# Fitting a minibinder to a fungal Miro domain

A binder at this site must cover exposed hydrophobic side chains while accommodating the charges and backbone polar groups around them. The target is the Miro domain of mitochondrial Rho GTPase 1 from Cryptococcus neoformans var. neoformans serotype D, and a 69-residue minibinder meets it with two helices.

Target sequence: RNVFLCYVLGATGSGKTSLLRSFVNRPFKGGEDGLGGYEPTTKVLSVVNSVEMEGVEKYLVLQEFGSKYESEILRNSKRLDMADIIIYVHDSSDTNSFSYISNLRQQYSLDHIPSIFVATKSDLDLAQQRHEVQPDVYCRRLGLQAPMAVSSRLGPLHNLWVAITRVALD

Starting binder: PKYTEADKKDLIATDQAEQAFVRALIKRFLAKGEKSGLPGAKQSMREARRMKARILRVLKEELQDVKAD

This is the structural model for those sequences.
Amino acid sequence: RNVFLCYVLGATGSGKTSLLRSFVNRPFKGGEDGLGGYEPTTKVLSVVNSVEMEGVEKYLVLQEFGSKYESEILRNSKRLDMADIIIYVHDSSDTNSFSYISNLRQQYSLDHIPSIFVATKSDLDLAQQRHEVQPDVYCRRLGLQAPMAVSSRLGPLHNLWVAITRVALD
Amino acid sequence: PKYTEADKKDLIATDQAEQAFVRALIKRFLAKGEKSGLPGAKQSMREARRMKARILRVLKEELQDVKAD
């Protein structure tokens, strides 16, 4: 398989839109830009770009949904069945943003879908944070990888896109 | 009814816009793949066509359900 549909879930302000824009703006080897488009009249942002893995080009179609439309997506089993992976995004500096995604998983019973967690703004002072359950402990208790940390400036994210693709393959 | 008239109007517009976007995105992807000549391009184009068809089928069903409300 070379083409994967990925849903990106997270609270408003968690950094998910910035991640999608970072992905579409990645240069390809050979100078090609990513394939992407913002839908200004909808509550959906969809982008596509490639990731090279072991000499093969893989393509990730990332979709982000506005909070109202997100609930319609998550109630629709045919929509959920299309996703190859869910990418859960939370802001490391905001405990409510992690509660948001953990509550979505419980409310919509999303545990059966391959998933990866991303912690944005990881460069902020986490000593001030008070999660009820630490995100890495939450993931470990569920047998999941710990959240992948990304900084507030994002920077190069190649390892994140590779990790997403590897989870989607499995 | 499951939806208010305002919600129904918003969902119909969103679904129609998403259908148009998926068609445009996949059309660009297929055109790029045809020009590339890279190994595995046929498989990637086949997968993109299948993804497009699956997404559009689900969106059309969703649209009909909203309209019938």

All structures and changes in binding described here are computed, not measured. Each mutant is built on and compared with the incumbent, the best design so far. Residues belong to the binder unless marked as the target's.

## Asp15Ile

Problem: Asp15, in helix 1, has no lasting target contact. Does Asp15Ile give the target a stronger partner?

Solution: Yes, a stronger one is predicted, and it becomes the incumbent. Ile15 grazes target Tyr69, whose ring probably suits a hydrocarbon neighbour better than a carboxylate.

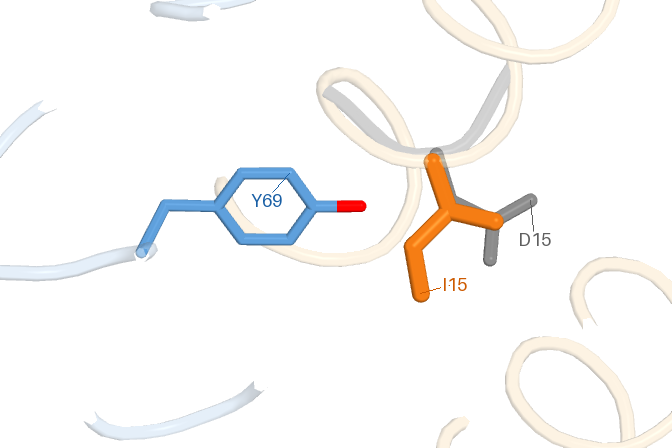
Asp15Ile beside target Tyr69, with the old side chain gray, the new one orange and target residues blue. Throughout, dashed lines are the polar contacts of just the one model drawn; only those that persist from model to model count as bonds in the text.

## Leu38His/Gly40His

Problem: In the connecting loop, Leu38 rests on target Lys29 and Glu57, while Gly40 brushes target Asn2. Would Leu38His/Gly40His bind better or worse?

Solution: Neither; predicted binding is about the same, so the incumbent stays. His38 has no steady partner and His40 meets target Val56, perhaps an even trade.

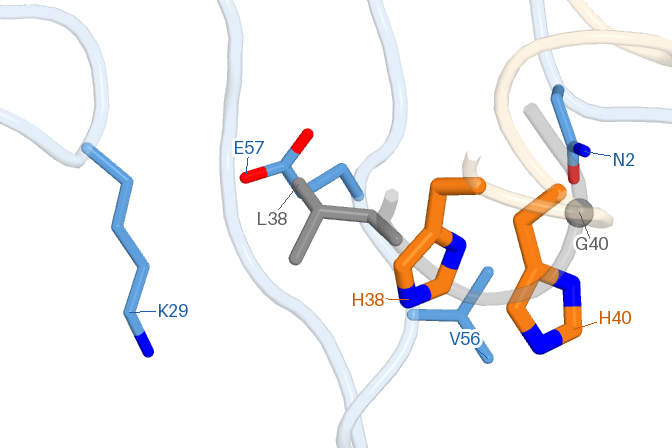
Leu38His/Gly40His with target Asn2, Lys29, Val56 and Glu57.

## Thr14Gln

Problem: Thr14, in helix 1, lies against target Tyr69. Does Thr14Gln make the association less stable?

Solution: Probably yes, as modelled, and the change is dropped. Gln14 adds a hydrogen bond to the backbone of target Thr42, but Asp10 loses its salt bridge to target Lys43. The longer side chain may unsettle its neighbours.

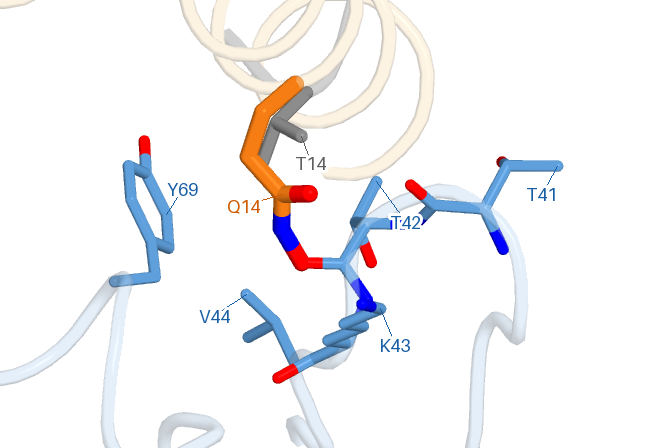
Thr14Gln with target Thr42, Lys43 and Tyr69.

## Lys32Phe

Problem: Lys32, late in helix 1, touches target Phe28 and Leu35. Is the Lys32Phe mutant predicted to be the better binder?

Solution: No, it is predicted comparable, and lysine stays. Of those partners the ring keeps only target Phe28, apparently offering no advantage over lysine's flexible chain.

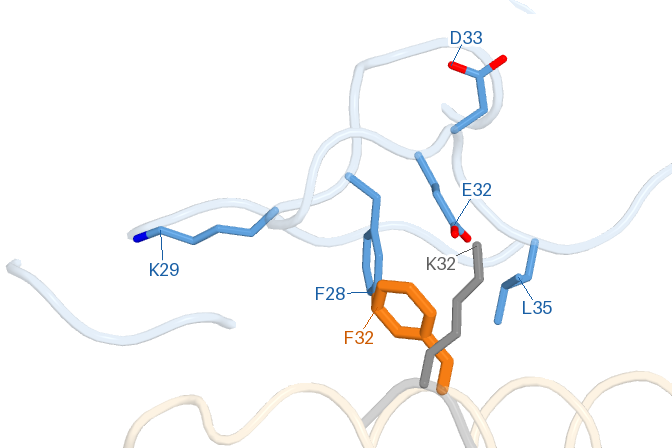
Lys32Phe with target Phe28, Glu32 and Leu35.

## Leu11Phe/Gln43Tyr

Problem: Leu11, in helix 1, contacts target Tyr69 and Glu72; Gln43, in helix 2, skims target Arg1 and Asn2. Is Leu11Phe/Gln43Tyr neutral for binding?

Solution: Yes, neutral by prediction, and neither change is kept. Phe11 lies against target Lys68 and Glu72, while Tyr43 finds no lasting partner. Packing seems to shift without improving.

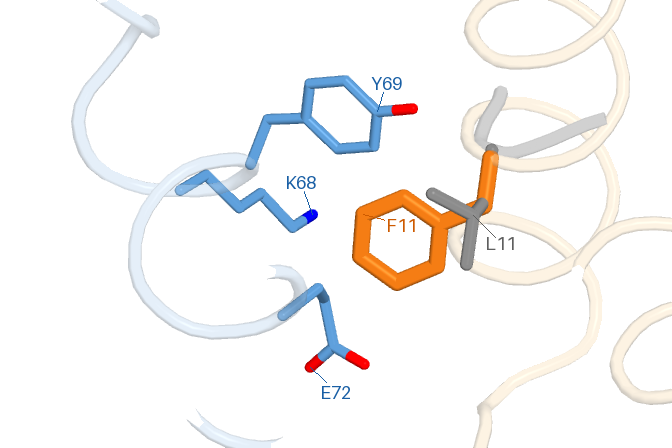
Leu11Phe with target Lys68, Tyr69 and Glu72.

## Asp7Glu/Phe21Met/Ile55Met

Problem: In helix 1, Asp7 pairs with target Lys68, and Phe21 covers target Gly37, Glu39 and Ser46. In helix 2, Ile55 touches target Leu5 and Met82. True or false: Asp7Glu/Phe21Met/Ile55Met loosens binding.

Solution: False; predicted binding is tighter, making this the incumbent. Glu7 loses the salt bridge, Met21 meets target Gly37, Val44 and Ser46, and Met55 keeps isoleucine's partners. Flexible methionines may fit better, though no single change can be credited.

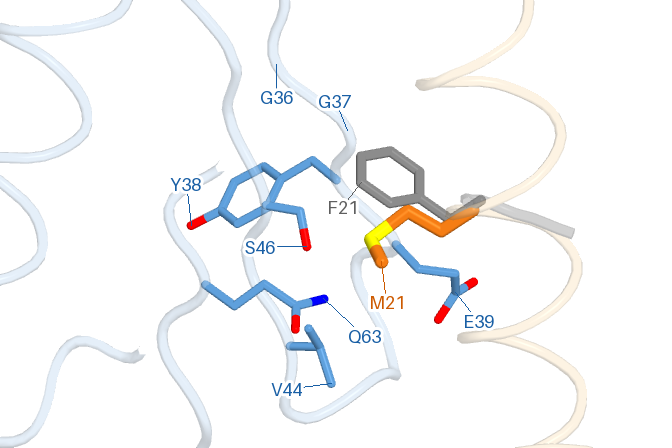
Phe21Met with target Gly37, Glu39, Val44 and Ser46.

## Ala20Lys/Leu25Tyr/Lys32Phe

Problem: Along helix 1, Ala20 has no steady partner, and Leu25 sits on target Leu35, Gly36, Ser46 and Val48. Lys32 now supplements its packing with a salt bridge to target Glu32 and a hydrogen bond to the backbone of target Asp33. Does Ala20Lys/Leu25Tyr/Lys32Phe make a stronger partner?

Solution: No, a weaker one is predicted, and the incumbent stands. Lys20 stays free, Phe32 loses both polar links, and Tyr25 hydrogen-bonds to the target backbone. Tyrosine may be too bulky here, but its effect is not isolated.

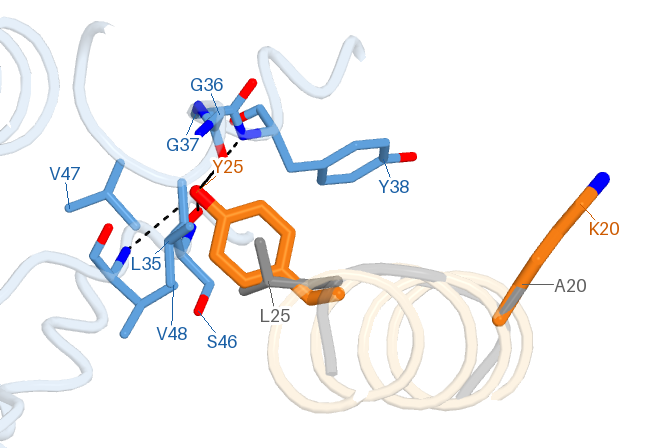
Ala20Lys/Leu25Tyr with target Gly36, Tyr38, Ser46 and Val48.

## Leu25Tyr/Glu62Asp

Problem: Leu25 occupies the patch around target Leu35 and Val48, while Glu62, in helix 2, forms a salt bridge with target Arg79. Would Leu25Tyr/Glu62Asp bind better or worse?

Solution: Worse, by prediction, so both changes are dropped. Tyr25 hydrogen-bonds to target Ser46 and Val47, and Asp62 trades the bridge for a hydrogen bond to target Asn76. Suspicion again falls on tyrosine's bulk, although the shorter acid may contribute.

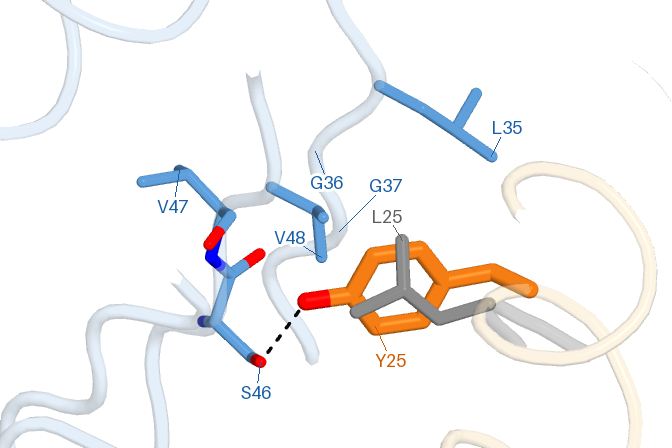
Leu25Tyr with target Leu35, Ser46, Val47 and Val48.

## Leu11Lys/Glu62His

Problem: Leu11 leans on target Tyr69 and Glu72, and Glu62 pairs with target Arg79. Does Leu11Lys/Glu62His destabilize the association?

Solution: No, computed stability is about the same, and the incumbent remains. Lys11 pairs with target Glu72, while His62 hydrogen-bonds to target Arg79. The salt bridge gained may offset the one lost.

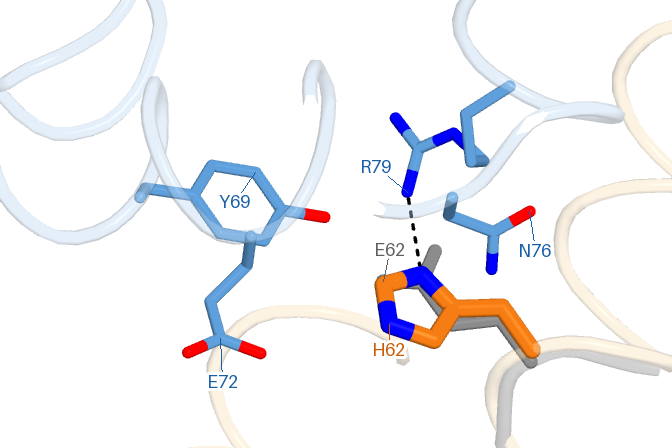
Glu62His with target Asn76 and Arg79.

## Asp10Glu/Ser44Ile

Problem: Asp10, in helix 1, pairs with target Lys43; Ser44, in helix 2, hydrogen-bonds to target Asn2 and touches target Tyr59. Is Asp10Glu/Ser44Ile predicted to bind better?

Solution: No, it is predicted comparable and is set aside. Glu10 switches to target Lys68, and Ile44 keeps serine's neighbours without the hydrogen bond. These look like exchanges of similar value.

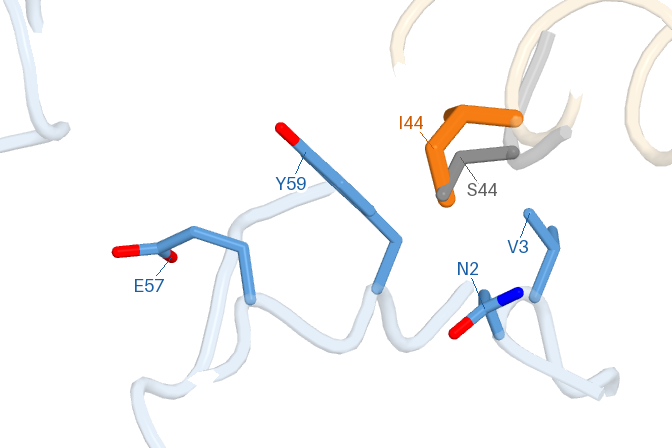
Ser44Ile with target Asn2 and Tyr59.

## Ile26Phe/Glu62Thr

Problem: Ile26, in helix 1, makes no persistent target contact, and Glu62 bridges to target Arg79. Is Ile26Phe/Glu62Thr neutral for binding?

Solution: No, it is predicted to be slightly beneficial and becomes the incumbent. Phe26 just reaches target Val61, Thr62 hydrogen-bonds to target Asn76, and Met45 now meets target Tyr59. Subtle repacking may help, but the two changes cannot be separated.

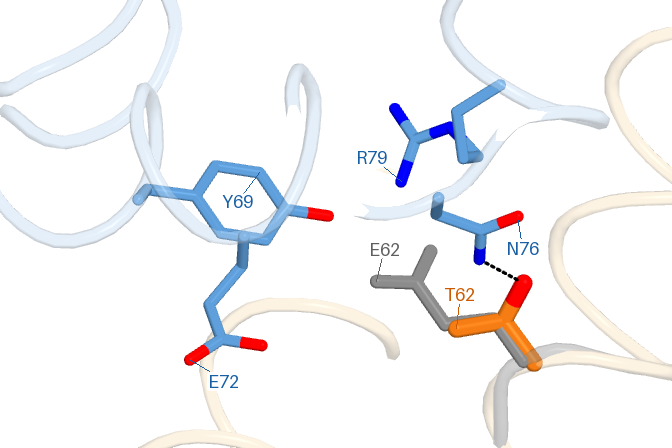
Glu62Thr with target Asn76 and Arg79.

## Leu11His

Problem: Leu11 still contacts target Tyr69 and Glu72. True or false: the Leu11His mutant binds less tightly than the incumbent.

Solution: False; modelled binding is roughly equal, and leucine stays. His11 keeps only target Glu72, suggesting that contact with the tyrosine is dispensable at this position.

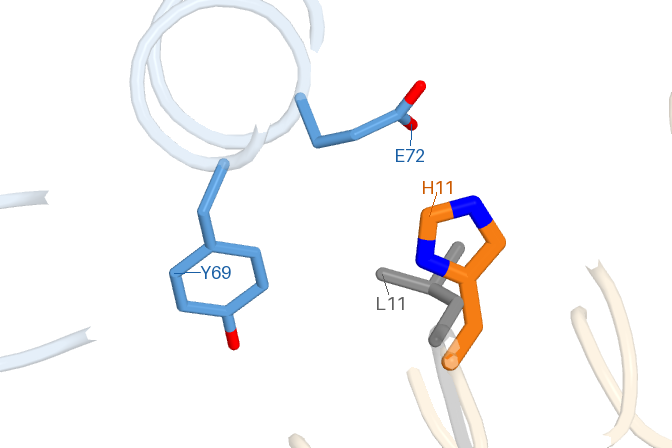
Leu11His with target Tyr69 and Glu72.

## Lys32Tyr

Problem: Lys32 lies along target Phe28 and Leu35, with polar links to target Glu32 and Asp33. Does Lys32Tyr give the target a stronger partner?

Solution: No, an equivalent one is predicted, so lysine remains. Tyr32 retains the packing without the polar links, which may be worth little in competition with water.

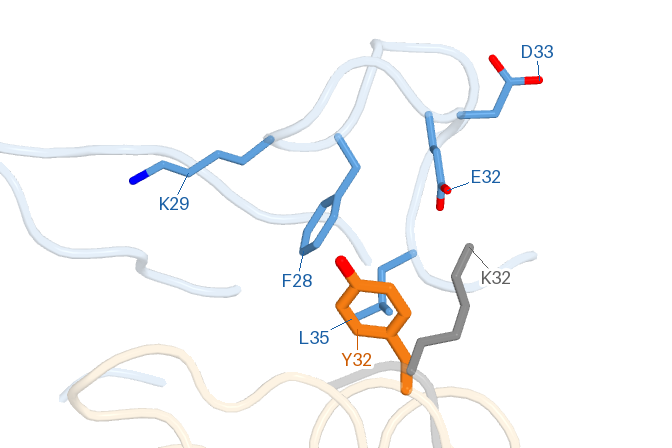
Lys32Tyr with target Phe28, Glu32, Asp33 and Leu35.

## Leu11Lys/Leu25Asn/Arg54Val

Problem: Leu11 touches target Tyr69 and Glu72, and Leu25 covers the patch around target Val48. Arg54, in helix 2, rests on target Met82 and hydrogen-bonds to its backbone. Would Leu11Lys/Leu25Asn/Arg54Val bind better or worse?

Solution: Neither; the prediction is about the same, and the incumbent holds. Lys11 pairs with target Glu72, Asn25 hydrogen-bonds to the backbone of target Ser46, and Val54 still touches target Met82. Position 25 may tolerate polarity more readily than bulk.

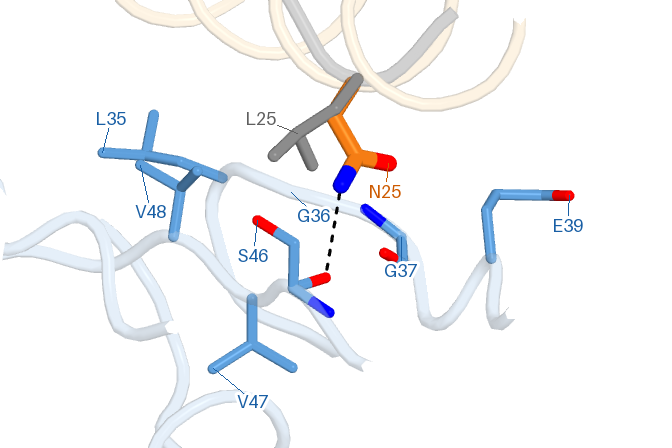
Leu25Asn with target Leu35, Ser46 and Val48.

## Glu18Tyr/Gln43Thr/Arg54Trp

Problem: Glu18, in helix 1, touches target Val44, hydrogen-bonds to target Tyr69 and pairs with target Arg79. Gln43 brushes target Arg1 and Asn2, and Arg54 holds target Met82. Does Glu18Tyr/Gln43Thr/Arg54Trp make the association less stable?

Solution: Yes, predicted stability falls, and the mutant is dropped. Tyr18 hydrogen-bonds to target Gln63 but forfeits glutamate's polar links, Thr43 has no steady contact, and Trp54 keeps only the packing. Losing the salt bridge is a plausible cause, though it is not isolated.

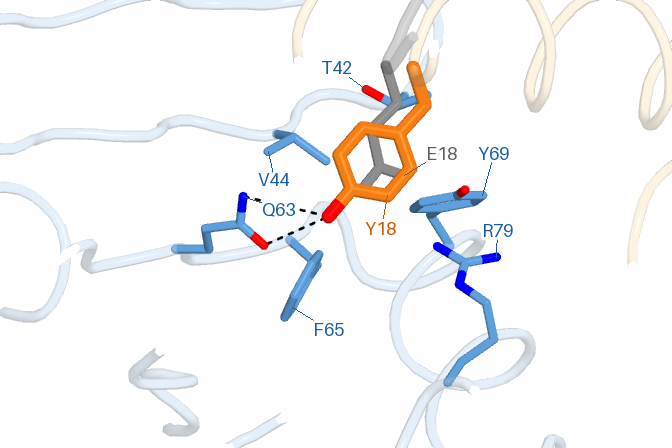
Glu18Tyr with target Val44, Gln63, Tyr69 and Arg79.

## Ala20Lys/Arg28Lys

Problem: In helix 1, Ala20 lacks a regular partner, while Arg28 rests on target Leu35. Is Ala20Lys/Arg28Lys predicted to bind better?

Solution: No, it is predicted comparable and is not kept. Lys20 grazes target Tyr38 and Lys28 skims target Leu35, contacts probably too light to matter.

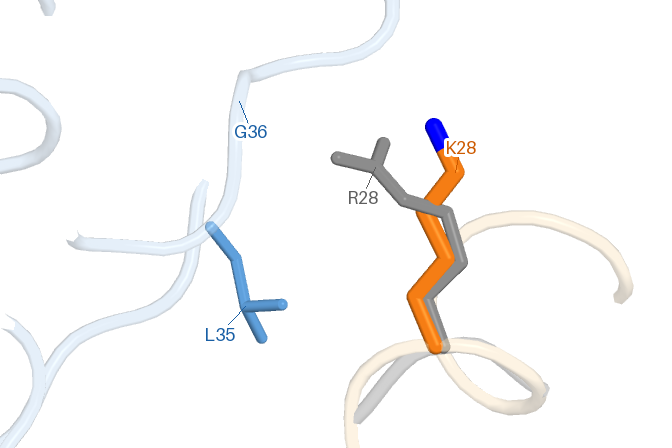
Arg28Lys with target Leu35 and Gly36.

## What this target wants

The best design carries Asp7Glu/Asp15Ile/Phe21Met/Ile26Phe/Ile55Met/Glu62Thr. It is predicted to bind far better than the start, with a confidently modelled interface.

Final binder: PKYTEAEKKDLIATIQAEQAMVRALFKRFLAKGEKSGLPGAKQSMREARRMKARMLRVLKETLQDVKAD

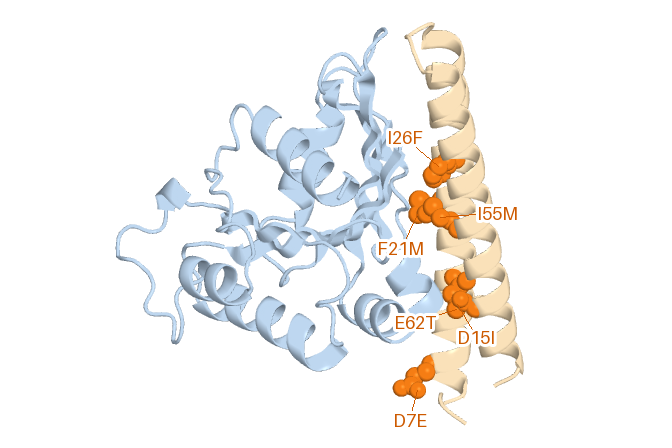
The final complex, with the target pale blue, the binder pale orange and side chains that differ from the start as orange spheres.

The predictions favor a largely nonpolar contact face. Met21, Leu25 and Phe29 cover the strand bearing target Val44, Ser46 and Val48, while Met51, Met55 and Val58 span target Val3, Leu5 and Met82. Isoleucine at 15, beside target Tyr69, is the only gain traced to a single change.

Among polar contacts, they favor keeping Glu18 opposite target Tyr69 and Arg79, whereas position 62 can do without an acid. Positions 11 and 32 accept varied side chains without predicted gain. The changes to avoid are probably glutamine at 14 and, judging only from combined changes, tyrosine at 18 or 25, even where they make new hydrogen bonds.